# Shaping a minibinder against an Actinomycetes glyoxalase

An arginine sits near the end of a helix in this Actinomycetes glyoxalase, offering a charged tip for polar partners and a long aliphatic stem for packing. Our 73-residue, three-helix minibinder lies across that helix and a neighboring one. All structures and binding effects described here are computed, not measured.

Target sequence: MTDHTIPVPAGLHLSVVAVDCAEPLALAGFWAALLGGTVEPDASGDATVHGPEGTTIDFGRVPEGKTVKNRVHLDLRCTEFDDAVDIALRLGATLADDIYAGGSWQVLRDPEGNEFCILRPRAENSPES

Starting binder: QTFLERMANYAKLKSIKQLEELAARLQGLINLKSKRMAEGKDYEKYKRLRNNAMADRAVVMKELKRQRAAAAQ

The arginine is the target's R90, approached by binder helices 1, 2 and 3. Helix 1 also covers the target's I87 and L91 and reaches across to G29, F30 and A33, while helix 3 faces the acidic D82, D83 and D86. Each design mutates the baseline, meaning the best binder so far.

## 1. Positions 18, 29 and 52

We begin with Q to R at position 18, L to M at 29 and N to F at 52. In helix 2, Q18 grazes the target's E23 and A26, and L29 packs against its L89 and R90. N52, in helix 3, also rests on R90.

The design is predicted to bind far worse and has no reliable pose. A phenylalanine might crowd R90, but the three mutations cannot be separated.

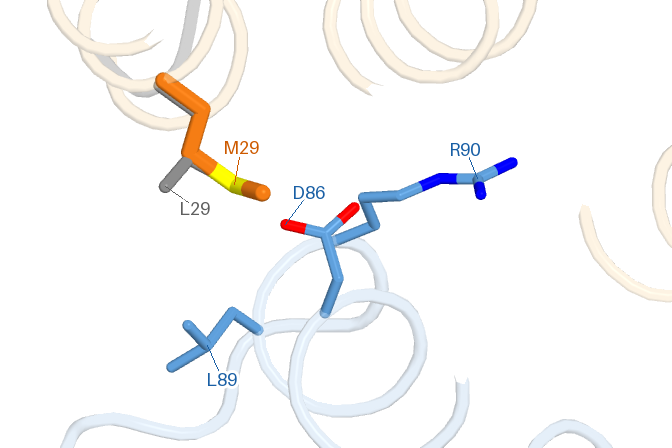
L to M at binder position 29 near target D86, L89 and R90, with the old side chain gray, the new one orange and target residues blue. Each close-up shows one of several predicted models, with close polar atoms joined by dashes; the text follows the consensus of the predictions, so the two can differ.

## 2. Positions 26, 45 and 53

Next come L to Y at position 26, K to M at 45 and A to Q at 53. The binder's L26 packs against R90, K45 pairs with the target's D82, and A53 only brushes R90.

This design underperforms badly in silico, and its placement is uncertain. Extra bulk around R90 and the removal of a salt bridge are both plausible causes.

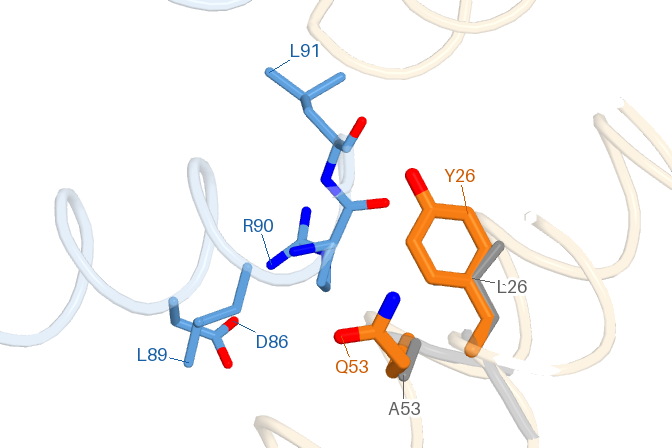
L to Y at 26 and A to Q at 53, laid onto the baseline pose near target D86, L89, R90 and L91.

## 3. Positions 3, 10 and 56

The mutations are F to A at position 3, Y to F at 10 and D to M at 56. F3 covers the target's I87, R90 and L91. Y10 lies on its G29, F30, A33 and L91 and hydrogen-bonds to the L91 backbone, while D56 forms a salt bridge with R90.

Together they are computed to be strongly unfavorable, again without a trustworthy pose. A ring, a hydroxyl and a charge disappear at once, so no single loss can be blamed.

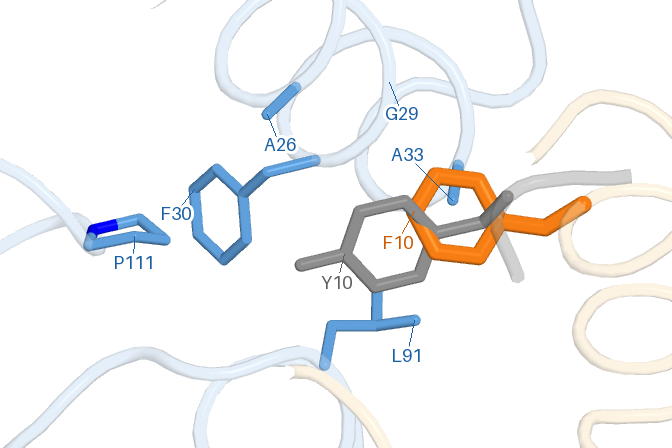
Y to F at 10 among target A26, G29, F30, A33, L91 and P111.

## 4. Positions 13, 26 and 48

Here we have L to M at position 13, L to A at 26 and R to Y at 48. L13 touches the target's L25 and V39, L26 rests on R90, and R48 pairs with the target's D83.

Predicted binding is much worse. M13 keeps the leucine's partners, but the binder's A26 and Y48 make no stable contact. Its L29 also leaves L89 and R90, and R6 leaves the target's G36. Thinner packing around R90 probably contributes.

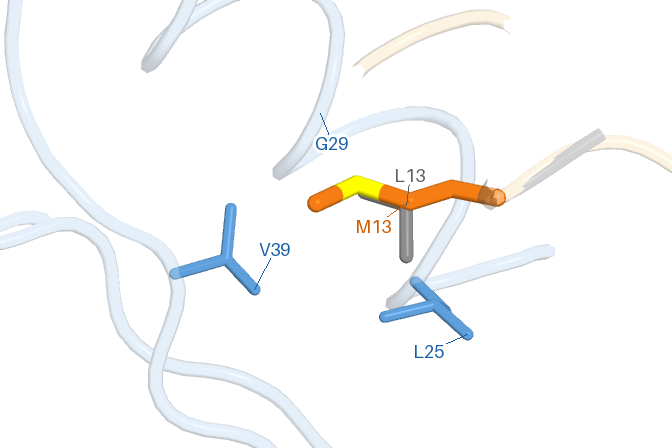
L to M at 13 beside target L25, G29 and V39.

## 5. Position 25

This design has R to P at position 25, in helix 2. R25 hydrogen-bonds to the backbone of the target's L89 and A93 and packs against G92.

The proline outperforms the baseline in silico and is carried forward. It makes no steady contact itself, though the binder's L22 now reaches L91 while F3 slips off R90. Proline may shift helix 2 slightly, but the contacts do not really explain the gain.

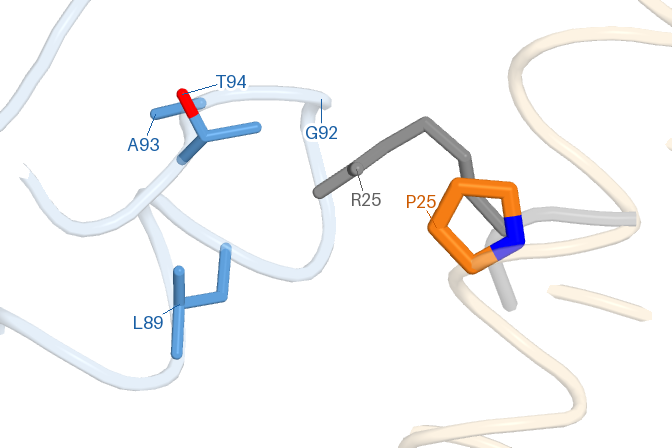
R to P at 25 near target L89, G92, A93 and T94.

## 6. Position 48

The mutation is R to K at position 48, where the arginine forms a salt bridge with the target's D83.

It is predicted to bind worse and is dropped. Lysine keeps the charge but loses the bridge, perhaps because it is shorter, and that loss seems to matter in this baseline.

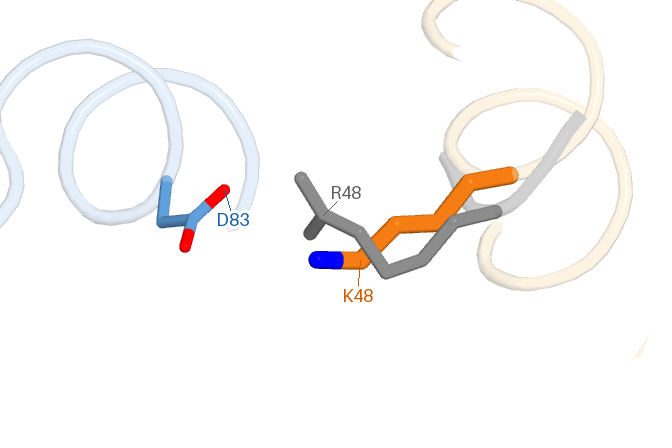
R to K at 48 opposite target D83.

## 7. Positions 25, 34 and 56

Now come P to H at position 25, S to A at 34 and D to S at 56. Neither P25 nor S34 steadily touches the target, whereas D56 packs and pairs with R90.

The combination is computed to be favorable and becomes the baseline. H25 restores the backbone hydrogen bonds to L89 and A93 and the packing on G92. S56 hydrogen-bonds to R90, and the binder's A34 makes no contact. Elsewhere N52 gains a hydrogen bond to D86 and F3 returns to R90, while L22 loosens from L91 and L29 from R90.

Histidine may suit the exposed backbone at the end of the target helix, where carbonyls typically lack partners. Still, the credit belongs to the three mutations jointly.

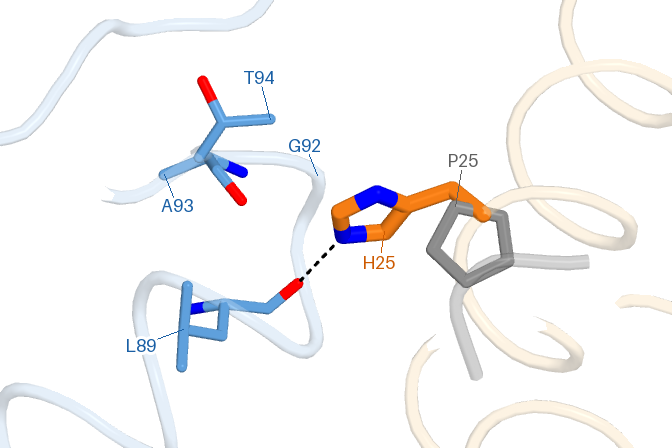
P to H at 25 beside target L89, G92, A93 and T94.

## 8. Position 48

R to K at position 48 is applied to the new baseline, in which R48 still pairs with the target's D83.

This time predicted binding is essentially unchanged, and arginine stays. K48 only skims D83. Possibly the new bond from N52 to D86 makes the salt bridge less necessary.

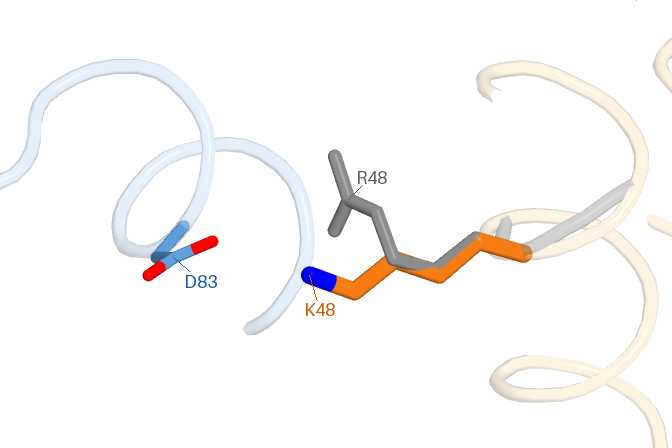
R to K at 48 near target D83.

## 9. Position 48

R to N at position 48 replaces the partner of the target's D83 with a short, neutral amide.

The design performs about as well as the baseline in silico and is not adopted. N48 has no lasting contact, which suggests the bridge is dispensable in this background.

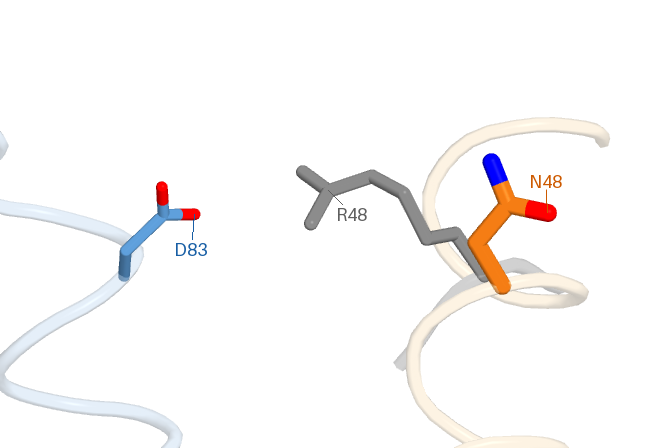
R to N at 48 opposite target D83.

## 10. Position 57

The mutation is R to Y at position 57, a helix 3 residue with no steady target contact.

It is computed to be neutral, so R57 remains. The tyrosine finds no partner either, which likely explains the indifference.

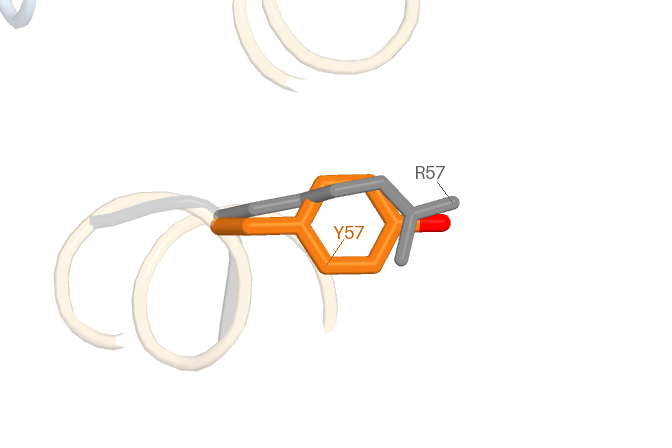
R to Y at 57, with no target residue close enough to draw.

## 11. Positions 3, 29 and 48

This design combines F to W at position 3, L to W at 29 and R to A at 48. F3 covers the target's I87, R90 and L91, L29 touches L89, and R48 pairs with D83.

It is predicted to bind far worse. W3 keeps the same partners, W29 adds the target's L95, and A48 loses the bridge. Since N48 was tolerated, I suspect the bulky indoles, although neither is tested alone.

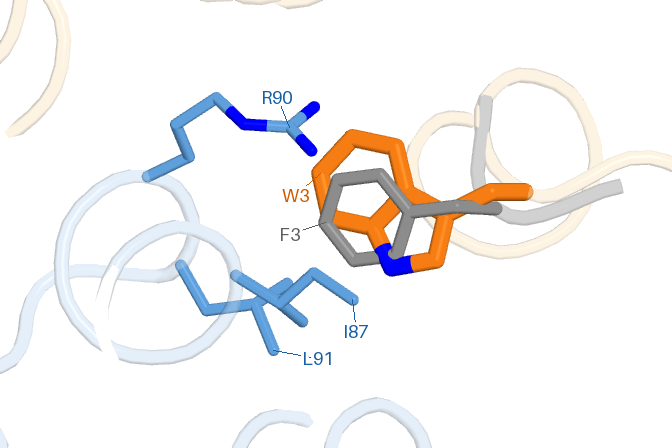
F to W at 3 against target I87, R90 and L91.

## 12. Positions 3, 6 and 10

Helix 1 receives F to L at position 3, R to N at 6 and Y to M at 10. F3 sits on the target's I87, R90 and L91, and R6 now barely reaches A33 and G36. Y10 spans G29, F30, A33 and L91, bonding to the L91 backbone.

The computed effect is about nil, and the baseline stands. L3 retains I87 and L91, N6 packs against A33, and M10 keeps the tyrosine's packing partners without its hydrogen bond. Nonpolar coverage may matter more here than aromaticity.

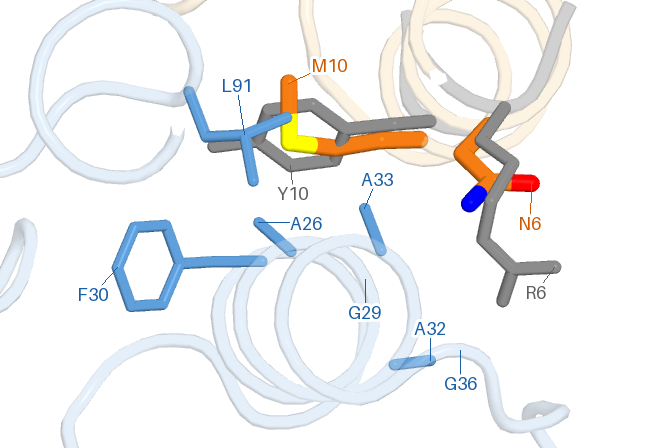
Y to M at 10 and R to N at 6 near target G29, F30, A33, G36 and L91.

## 13. Positions 3, 6 and 29

Here the mutations are F to Y at position 3, R to N at 6 and L to M at 29. F3 covers the target's I87, R90 and L91, R6 grazes A33 and G36, and L29 touches L89.

The design underperforms severely in silico. Y3 leaves R90 and L91 for the target's A33 and L34, bonding to the L34 backbone. N6 bonds to the A33 backbone, and M29 touches L89 and R90. Y10 abandons F30 and L91 for A32, G37 and V39. Helix 1 appears to have slid off L91, and its new hydrogen bonds do not seem to compensate.

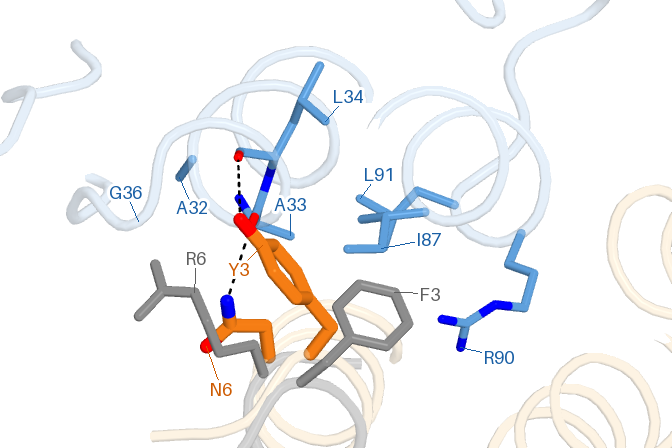
F to Y at 3 and R to N at 6 near target A33, L34, I87, R90 and L91.

## 14. Position 26

The single mutation is L to K at position 26, where the leucine lies against the target's R90.

It is computed to be highly unfavorable, leaving no dependable pose. Lysine would bring a positive charge to R90 while removing branched nonpolar packing. The poor designs containing Y or A here also fit a need for leucine's shape, though both carried other mutations.

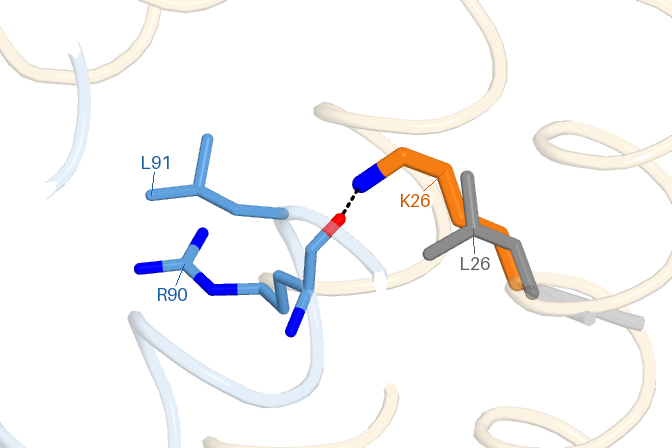
L to K at 26 beside target R90 and L91.

## 15. Positions 3, 52 and 56

Next are F to L at position 3, N to D at 52 and S to D at 56. F3 covers the target's I87, R90 and L91. N52 hydrogen-bonds to D86 and, through its own backbone, to R90, which S56 also bonds.

The design is predicted to bind worse. Both aspartates form salt bridges with R90, but D52 now sits close to the like-charged D86, and L3 retains only I87. Repulsion and lost coverage of L91 probably outweigh the bridges.

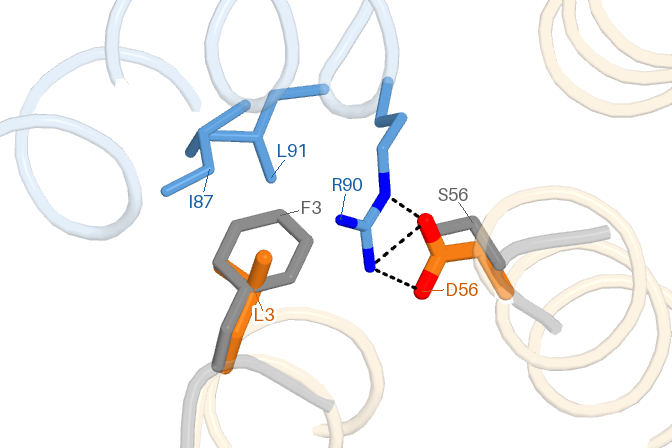
F to L at 3 and S to D at 56 near target I87, R90 and L91.

## 16. Position 3

F to Y at position 3 now appears alone, adding a hydroxyl to the ring that covers the target's I87, R90 and L91.

It underperforms the baseline in silico. Y3 keeps those partners and the binder's L29 regains R90, but N52 loses its bond to D86. The hydroxyl may fit poorly on this largely nonpolar patch and disturb the neighboring contacts.

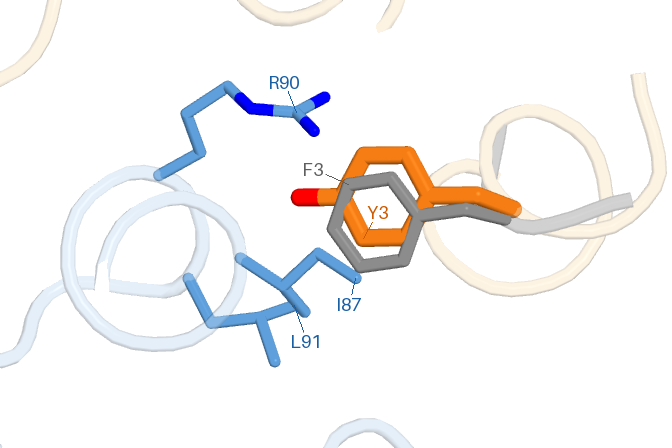
F to Y at 3 against target I87, R90 and L91.

## 17. Positions 14, 18 and 33

This design has K to L at position 14, Q to N at 18 and K to H at 33. K14, in the loop after helix 1, brushes the target's A26, and Q18 brushes E23 and A26. K33 has no steady contact.

It is predicted to bind better, and all three mutations enter the baseline. L14 packs against the target's A26, N18 remains peripheral, and H33 makes no contact. Y10 loses its hydrogen bond to L91. Leucine against alanine is the likeliest source of the gain, though it is not isolated.

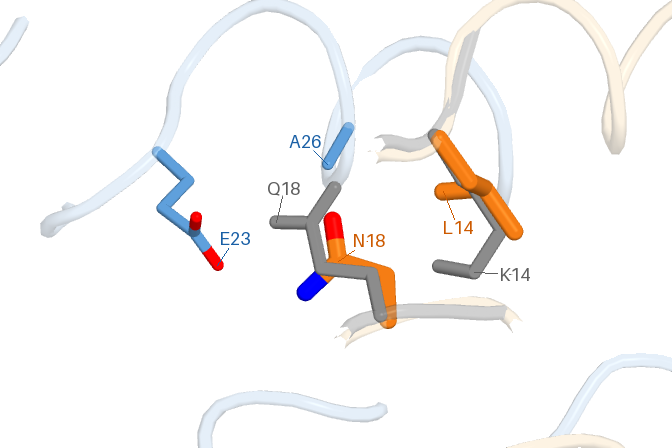
Q to N at 18 and K to L at 14 near target E23 and A26.

## 18. Positions 3, 22 and 52

The mutations are F to K at position 3, L to A at 22 and N to K at 52. F3 covers the target's I87, R90 and L91, L22 skims R90, L91 and G92, and N52 bonds to D86 and R90.

The set is computed to be very unfavorable and is discarded. K3 pairs with D83 and keeps only I87 of its old partners, A22 loses contact, and K52 places positive charge beside R90. Y10 recovers its bond to L91, but lost packing and repulsion probably dominate.

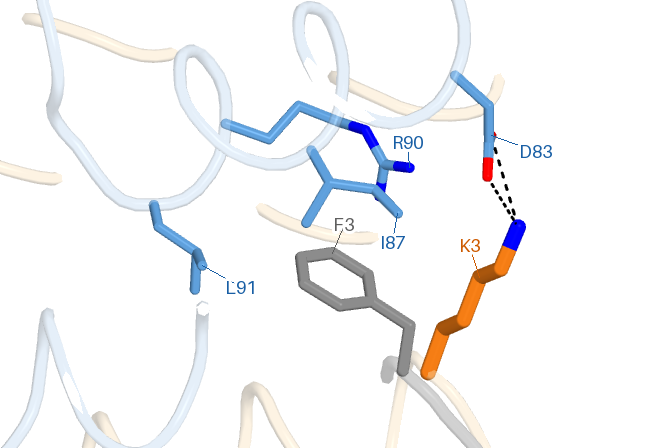
F to K at 3 near target D83, I87, R90 and L91.

## What this target wants

The best binder is design 17, which has a confidently modelled interface and is predicted to bind far better than the start. It differs from the start by L14, N18, H25, H33, A34 and S56.

Final binder: QTFLERMANYAKLLSIKNLEELAAHLQGLINLHAKRMAEGKDYEKYKRLRNNAMASRAVVMKELKRQRAAAAQ

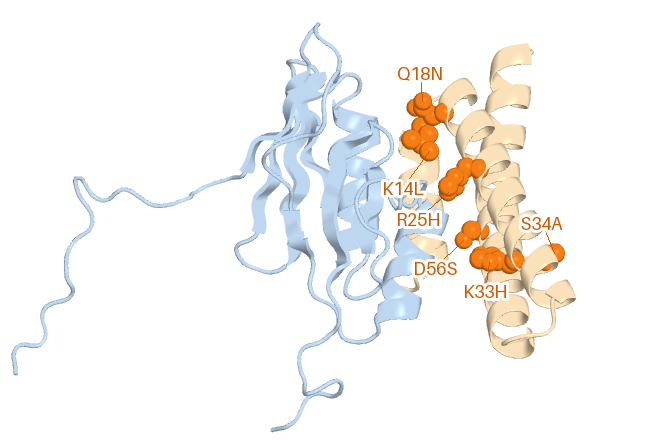
The final complex, with the target pale blue, the binder pale orange and side chains that differ from the start as orange spheres.

The predictions favor nonpolar coverage from helix 1: F3 over the target's I87, R90 and L91, M7 on L91, and Y10 across G29, F30, A33 and L91. Leucine at 3 and methionine at 10 are tolerated in one combination. The binder's L13 and L14 extend this surface to the target's L25 and A26.

Around R90, they favor leucine at binder position 26, L29 against the neighboring L89, and small neutral hydrogen-bonding residues at 52 and 56. H25 reaches the backbone of the target's L89 and A93, although the proline result shows that such bonds are not essential. Position 57 appears permissive, and the value of R48 depends on its background.

The models argue against lysine at 26 and tyrosine at 3. With less certainty, they also disfavor tryptophans at 3 and 29, lysine at 3, and either charge at 52, which sits between the target's acidic D86 and basic R90.